Interviewer: What is the target?

Designer: It is a MoaD/ThiS family protein from Candidatus Methanosuratincola sp., and the binder is a nanobody. Every structure and binding outcome here is a computed prediction, with no experimental measurement behind it.

Interviewer: Here is the target sequence: MKVRVTYMAVLRGVSEIPEREIEFNGSTLGDLVEFLRATEPAALKSRMFDESSRMRADIVVFINDADSMLTGGMAAPLKDGDEVVFLPSVHGG

And here is the starting nanobody, numbered sequentially rather than by an antibody scheme: QVQLVESGGGLVQAGGSLRLSCAASGSIDHVKSMGWYRQAPGKQRELVAAIIKGRILYYADSVKGRFTLSRDNAKNTVYLQMNSLKPEDTAVYYCNVDLDGEYWGQGTQVTVSS

The two are predicted to dock like this:
């Protein structure tokens, strides 16, 4: 499926292309996050994932303008054309 | 280039209200986000409230229901209405715009006494 991914704040600053379409095999936010963990550059991954390779807890994710926690968190369903926004809520450190 | 000018901070008793203003020197129609961060001594600068991609409203859990972000596009100004203030809200508040990079105001001190 294809979704539009947007990185905000410090993630945007370390991304060469902070908004782009991503094509991946899967159906959930968790599937997208696993794909990004495997494919994104090291600078972005170090800001997005912790030492245990889990997405950092201070990153808020929006799916079509709604907080993903309202639609299932990592289990939240995605469909073609969805927009997924990654927003870190802590700056700097 | 965008210059940001903050105003409205000060000292207030717990339960009181303040309204912060952030005036931008240029158009903010195409910013990726605009909003407010705060930093208390010894803490990381945290996002308080933002308008993202012109349509997504974010509020930190600690301020939901008490703070309201609004925007006046004609004046290129963003406001943060802070109600029911608590001592924990004491911090320097920074206006932030994300366009082709991040732009910051100088910060305005908010001090909430109990």

Where is the site?

Designer: It covers a strand surface of the target, where hydrophobic Met8, Phe62, Val85 and Leu87 lie near acidic Glu19, Asp65 and Glu83. It also takes in Arg12 on a helix and the tail from Ser89 to His91. The nanobody's CDR2 faces the strands, CDR1 and CDR3 meet Arg12, and the framework holds the tail.

Each round mutates the parent sequence, meaning the best nanobody so far, and the mutations are kept only if the result compares favorably with it.

Interviewer: The first round is Y58N+D100H, in CDR2 and CDR3. What happens?

Designer: The pair is predicted to diminish binding. The binder's Asn58 rests against the target's Phe62 and Leu87, as Tyr58 does, and neither Asp100 nor His100 makes a lasting contact. The contacts leave the result unexplained, though a small amide may cover hydrophobic residues less well than a ring.

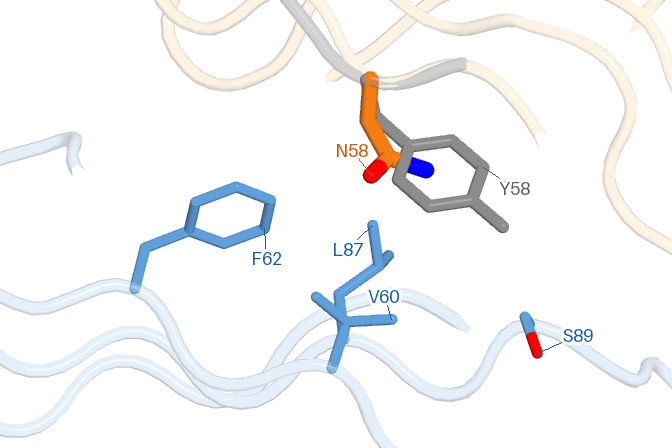
Y58N is shown with the old side chain in gray, the new one in orange, and the target's Val60, Phe62, Leu87 and Ser89 in blue. Here and below, any dashes link polar atoms that lie close in one sampled model; some don't hold up in repeat predictions, and the text doesn't count them.

Interviewer: What about R55Y, in CDR2?

Designer: The calculation favors it, so it enters the parent sequence. The binder's Arg55 forms salt bridges with the target's Asp65 and Glu83. Tyr55 gives those up, but lies against Asn64 and Asp65 and hydrogen bonds to Glu83. Next door, the binder's Ile56 shifts from Asp65 to the target's Val85. A broad ring with a polar tip seems to fit here better than a positive charge.

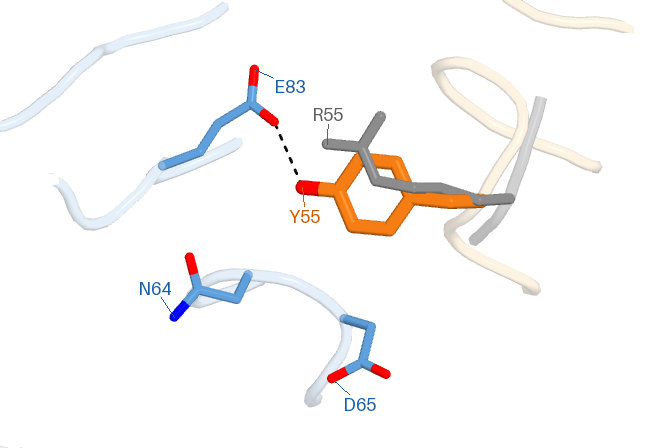
R55Y is shown with the target's Asn64, Asp65 and Glu83.

Interviewer: And K53G, in the same loop?

Designer: It is expected to reduce affinity sharply. The binder's Lys53 forms salt bridges with the target's Glu19 and Glu83, although it also sits near the like charge of Arg4. Gly53 makes no stable contact, and the binder's Lys32 picks up Glu19. Removing the side chain probably leaves this patch uncovered and may loosen the loop.

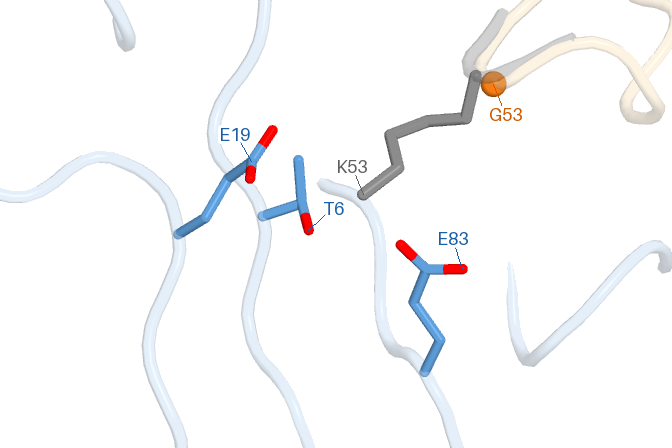
K53G is shown with the target's Thr6, Glu19 and Glu83.

Interviewer: How does D98E+G101T, in CDR3, fare?

Designer: It is predicted to boost binding, and both mutations are carried forward. Like Asp98, the binder's Glu98 forms a salt bridge with the target's Arg12, but it also packs against that residue and hydrogen bonds to the Ala9 backbone. The binder's Lys32 now pairs with the target's Glu19, while Thr101 has no steady partner. Glutamate's extra reach is a plausible cause, but the two mutations are not separated.

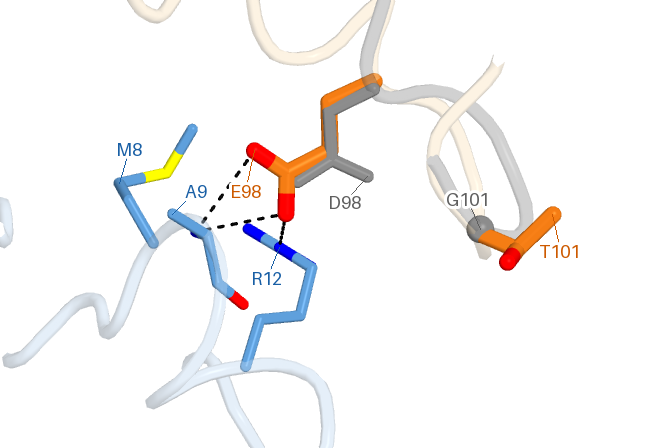
D98E+G101T is shown with the target's Met8, Ala9 and Arg12.

Interviewer: What does Y55K do?

Designer: This mutation is disfavored by the calculation. The binder's Lys55 only grazes the target's Glu83, losing tyrosine's hydrogen bond and its packing on Asn64 and Asp65. The binder's Ile56 also loses the target's Asn64 and Val85. An opposite charge alone appears insufficient for this acidic patch.

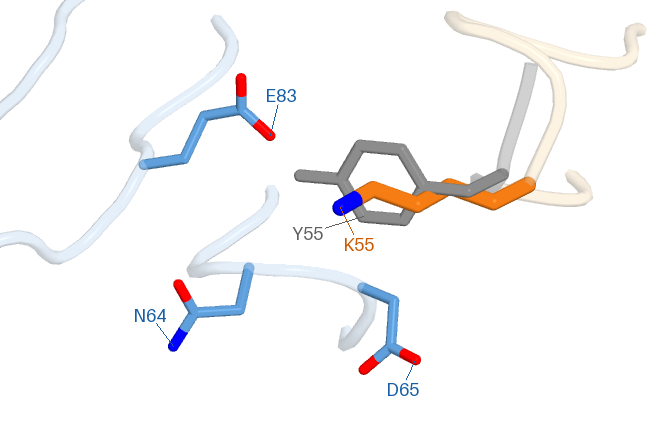
Y55K is shown with the target's Asn64, Asp65 and Glu83.

Interviewer: Next is K32R+S33A+E98S, across CDR1 and CDR3.

Designer: Together they are expected to reduce affinity. The binder's Ser98 just brushes the target's Met8, without glutamate's bonds to Arg12 and Ala9. Arg32 keeps lysine's bridge to the target's Glu19 but sits near positive Arg12, and position 33 stays marginal. The loss at 98 looks the likeliest cause, though it is not isolated.

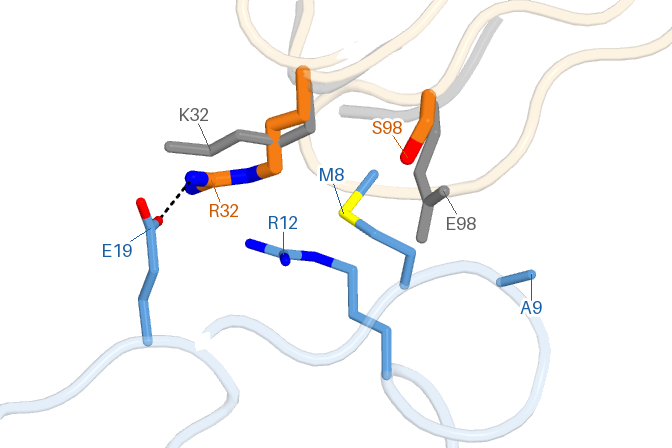
K32R and E98S are shown with the target's Met8, Ala9, Arg12 and Glu19.

Interviewer: What comes of I56E, in CDR2?

Designer: The calculation strongly disfavors it. In the parent sequence, Ile56 nestles against the target's Phe62, Asn64 and Val85, whereas with Glu56 the complex cannot be placed reliably. Burying a carboxylate against hydrophobic residues, close to the target's Asp65, is probably costly.

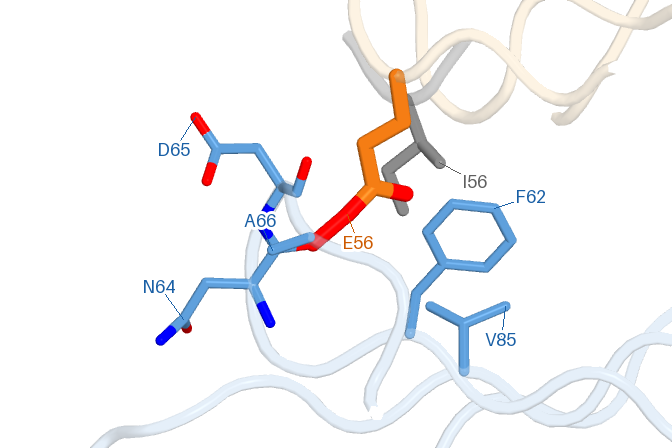
I56E is shown with the target's Phe62, Asn64, Asp65, Ala66 and Val85.

Interviewer: And K53S?

Designer: It is predicted to diminish binding. The binder's Ser53 replaces lysine's salt bridges to the target's Glu19 and Glu83 with a hydrogen bond to Glu83. That remaining link may explain why the setback is milder than with glycine, but serine seems too short to engage much of the surface.

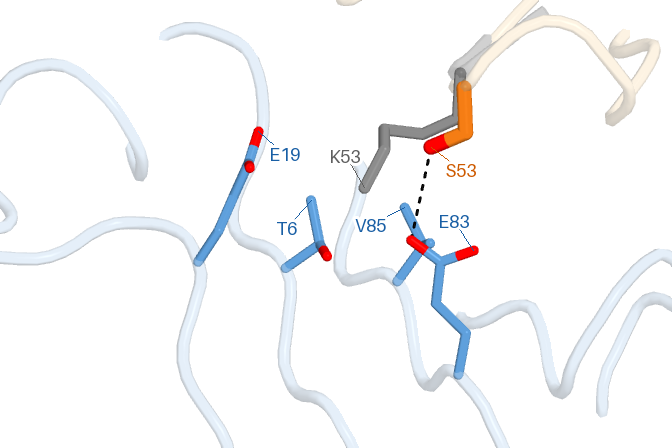
K53S is shown with the target's Thr6, Glu19, Glu83 and Val85.

Interviewer: What about E98A, in CDR3?

Designer: A large reduction in affinity is expected, and no trustworthy binding arrangement emerges. Alanine can supply neither Glu98's salt bridge to the target's Arg12 nor its hydrogen bond to the Ala9 backbone. As a lone mutation, it suggests that this glutamate anchors the binder.

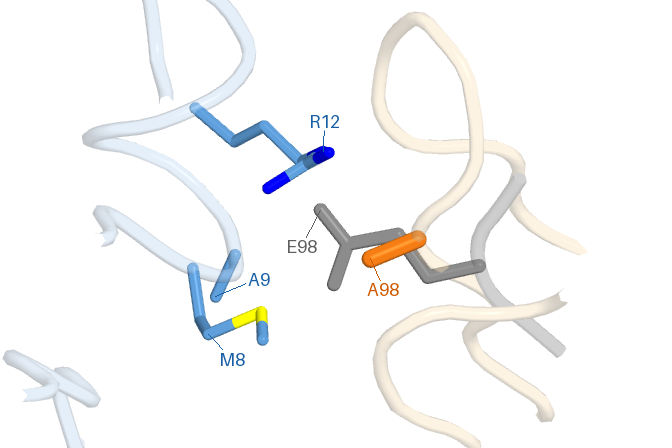
E98A is shown with the target's Met8, Ala9 and Arg12.

Interviewer: How does I56L+Y58W+L99E compare?

Designer: The calculation disfavors the combination. The binder's Leu56 keeps the target's Phe62 but trades Asn64 and Val85 for Asp65. Trp58 keeps Val60 and Phe62 but trades Leu87 for Ser89, and Glu99, like Leu99, hardly reaches Arg12. The binder's Tyr55 also loses its hydrogen bond to the target's Glu83. The new shapes seem to draw CDR2 toward more polar partners.

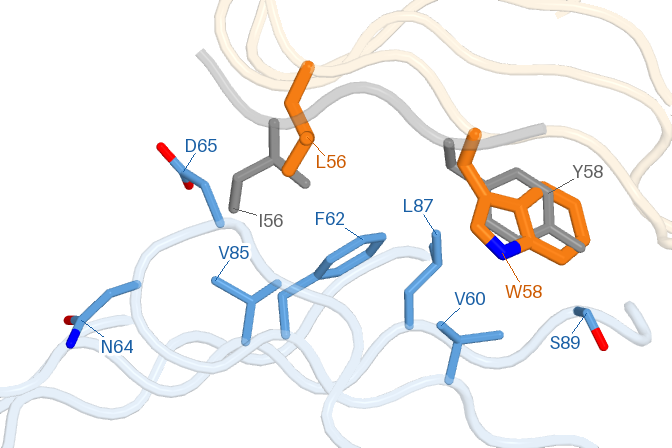
I56L and Y58W are shown with the target's Val60, Phe62, Asp65, Val85, Leu87 and Ser89.

Interviewer: And K53H+L57F+E98F?

Designer: These are predicted to diminish binding greatly, and the modelled complex is too uncertain to interpret. They replace the binder's Lys53 and Glu98, both salt-bridge partners of the target, and Leu57, which only skims the target's Phe62. Losing Glu98 could be enough, judging from E98A, so this says little about the other two.

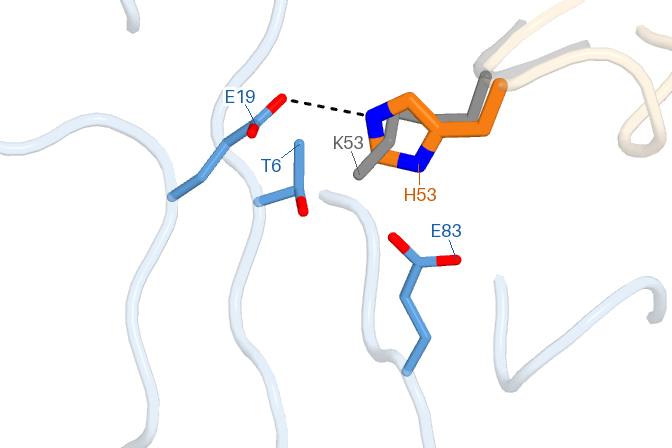
K53H is shown with the target's Thr6, Glu19 and Glu83.

Interviewer: What is the outcome for Y58V+E98S+L99G?

Designer: The set is heavily disfavored by the calculation, with no dependable placement of the binder. It removes the Tyr58 ring from the target's Val60, Phe62 and Leu87, and the Glu98 charge from the target's Arg12. An earlier design with Ser98 still docks, so the smaller Val58 or flexible Gly99 may add to the damage.

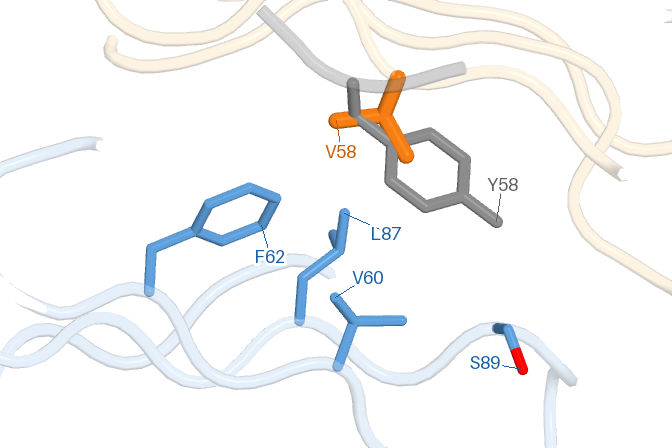
Y58V is shown with the target's Val60, Phe62, Leu87 and Ser89.

Interviewer: What about I52Y+L57P+Y58N, all in CDR2?

Designer: Affinity is expected to fall steeply, and again the binder finds no convincing position. The parent's Ile52 sits against the target's Met8 and Leu87, where tyrosine may be too bulky. Proline could distort the binder's backbone, and Asn58 gives up the ring over the target's Phe62. The blame cannot be divided among them.

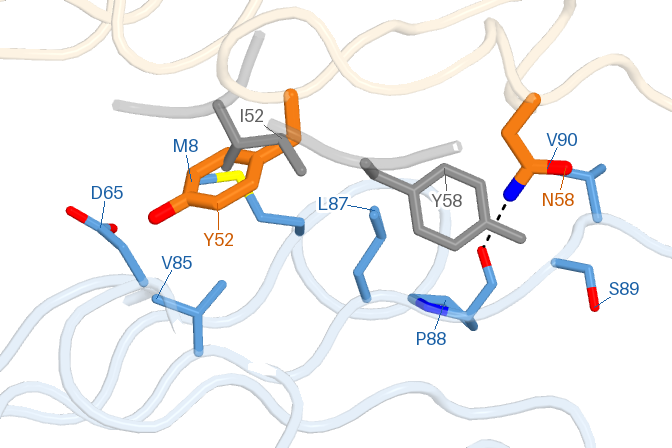
I52Y and Y58N are shown with target residues including Met8, Val85, Leu87 and Pro88.

Interviewer: And Y55R+E98D+L99A?

Designer: The prediction is for much diminished binding. The binder's Arg55 and Asp98 restore the starting salt bridges, and Ala99 makes a backbone hydrogen bond to the target's Arg12. However, position 98 loses the target's Ala9, position 55 loses Asn64, and the binder's Ile56 loses Asn64 and Val85. Salt bridges apparently do not make up for the closer fit.

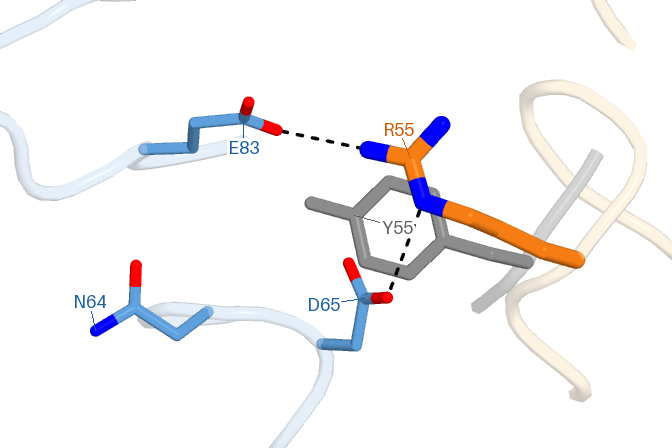
Y55R is shown with the target's Asn64, Asp65 and Glu83.

Interviewer: How about Y55R+I56L?

Designer: The calculation disfavors this pair by a wide margin. The binder's Arg55 bridges to the target's Asp65 and Glu83 without tyrosine's packing. Leu56 retains Phe62 and Val85 but swaps Asn64 for Asp65, and the binder's Lys32 loses the target's Glu19. This fits a preference for tyrosine at 55, though leucine's share is unknown.

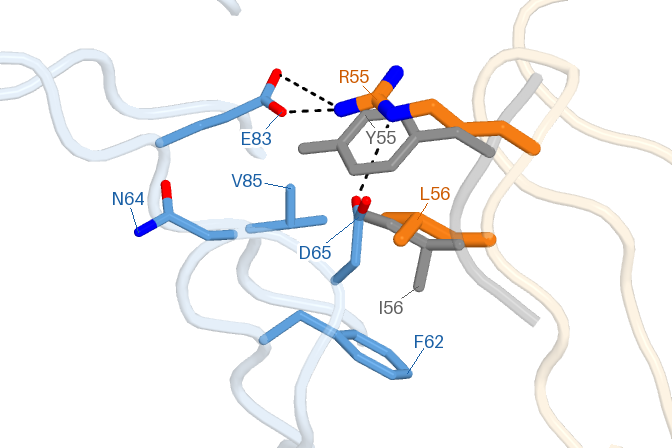
Y55R+I56L is shown with the target's Phe62, Asn64, Asp65, Glu83 and Val85.

Interviewer: What happens with K32R+I52V+K53L, in CDR1 and CDR2?

Designer: The trio is expected to enhance affinity and joins the parent sequence. The binder's Leu53 gives up lysine's salt bridges, escapes the target's Arg4, and packs against Thr6, Met8 and Val85. Arg32 keeps the bridge to the target's Glu19 and, despite the nearby charge of Arg12, adds packing on Met8 and a hydrogen bond to the Tyr7 backbone. Val52 keeps Met8 but loses Leu87, and the binder's Asp100 gains a backbone hydrogen bond to the target's Arg12.

Hydrophobic coverage seems able to replace charge pairing at 53, an option glycine and serine lack. Still, no single mutation can take the credit.

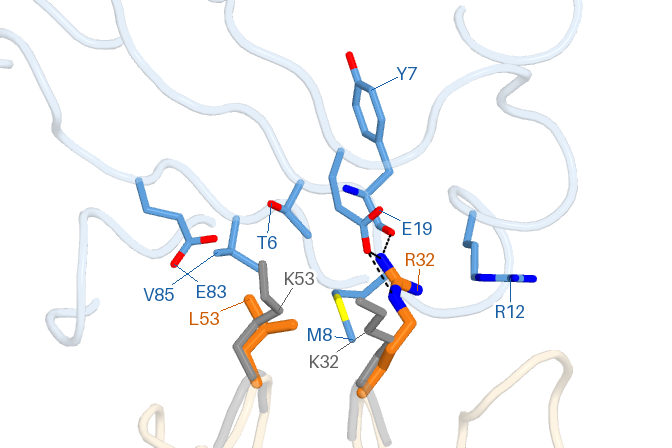
K32R and K53L are shown with the target's Thr6, Tyr7, Met8, Arg12, Glu19, Glu83 and Val85.

Interviewer: And E98V+D100N, in CDR3?

Designer: It is predicted to diminish binding substantially. The binder's Val98 touches the target's Met8 and Arg12 but offers no salt bridge or hydrogen bond, and Asn100 loses the backbone bond to Arg12. The binder's Arg32 also lets go of the target's Tyr7, and Leu53 of Met8. Removing both acids probably unsettles the whole network around Arg12.

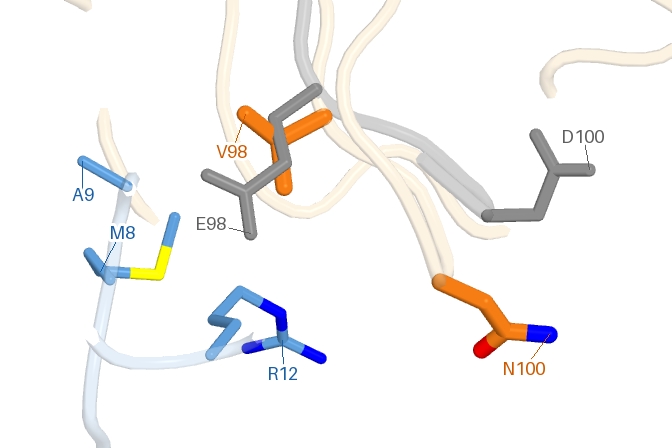
E98V+D100N is shown with the target's Met8, Ala9 and Arg12.

Interviewer: What does Y55L do?

Designer: It is strongly disfavored by the calculation. The binder's Leu55 holds no persistent contact where tyrosine engages the target's Asn64, Asp65 and Glu83, and neighboring Ile56 loses Asn64. Hydrophobicity alone seems a poor match for this polar patch.

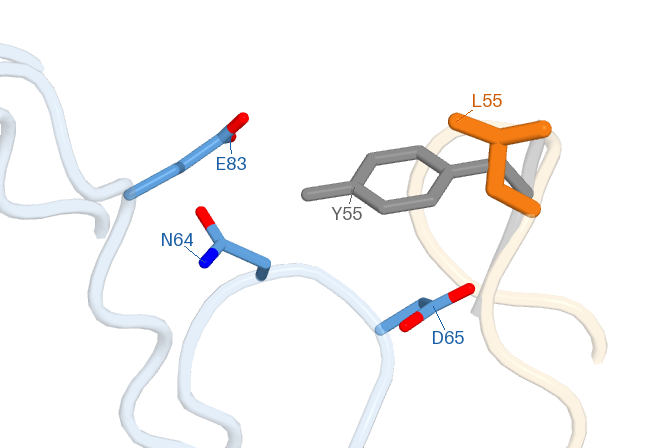
Y55L is shown with the target's Asn64, Asp65 and Glu83.

Interviewer: Which design comes out best overall?

Designer: The one carrying K32R+I52V+K53L+R55Y+D98E+G101T. It is expected to have much higher affinity than the starting nanobody, and its interface is predicted with confidence.

Its sequence is: QVQLVESGGGLVQAGGSLRLSCAASGSIDHVRSMGWYRQAPGKQRELVAAIVLGYILYYADSVKGRFTLSRDNAKNTVYLQMNSLKPEDTAVYYCNVELDTEYWGQGTQVTVSS

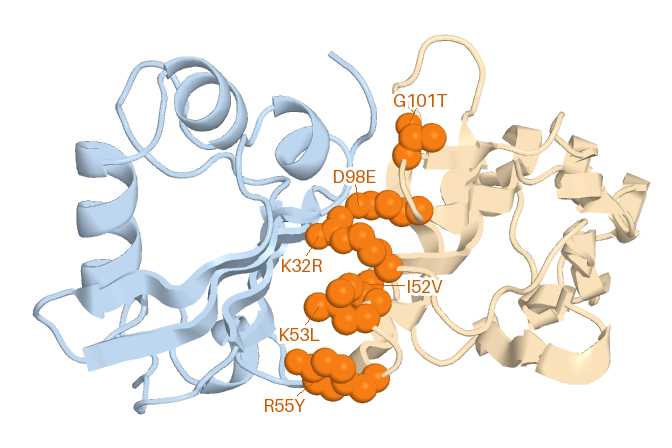
The whole final complex is shown with the target in pale blue, the binder in pale orange, and the side chains that differ from the start as orange spheres.

Interviewer: So what does this target want from a binder?

Designer: The predictions favor glutamate at binder position 98, reaching the target's Arg12 and the Ala9 backbone, and tyrosine at 55, lying on Asn64 and Asp65 while bonding to Glu83. They favor isoleucine at 56 against the target's Phe62 and Val85 and, on evidence from combined mutations only, tyrosine at 58 over Val60, Phe62 and Leu87. The binder's Arg32, Val52 and Leu53 are favored as a group around the target's Met8.

The binder's Tyr37, Gln44, Arg45, Leu47, Glu102 and Trp104 hold the target's tail, partly through backbone hydrogen bonds, but their importance is untested.

The calculations argue against losing the acid at binder position 98, placing an acid at 56, shrinking 53 to glycine or serine, or putting arginine, lysine or leucine at 55. Even beside the target's acidic residues, they tend to favor side chains that combine close packing with hydrogen bonds over those that bring only an opposite charge.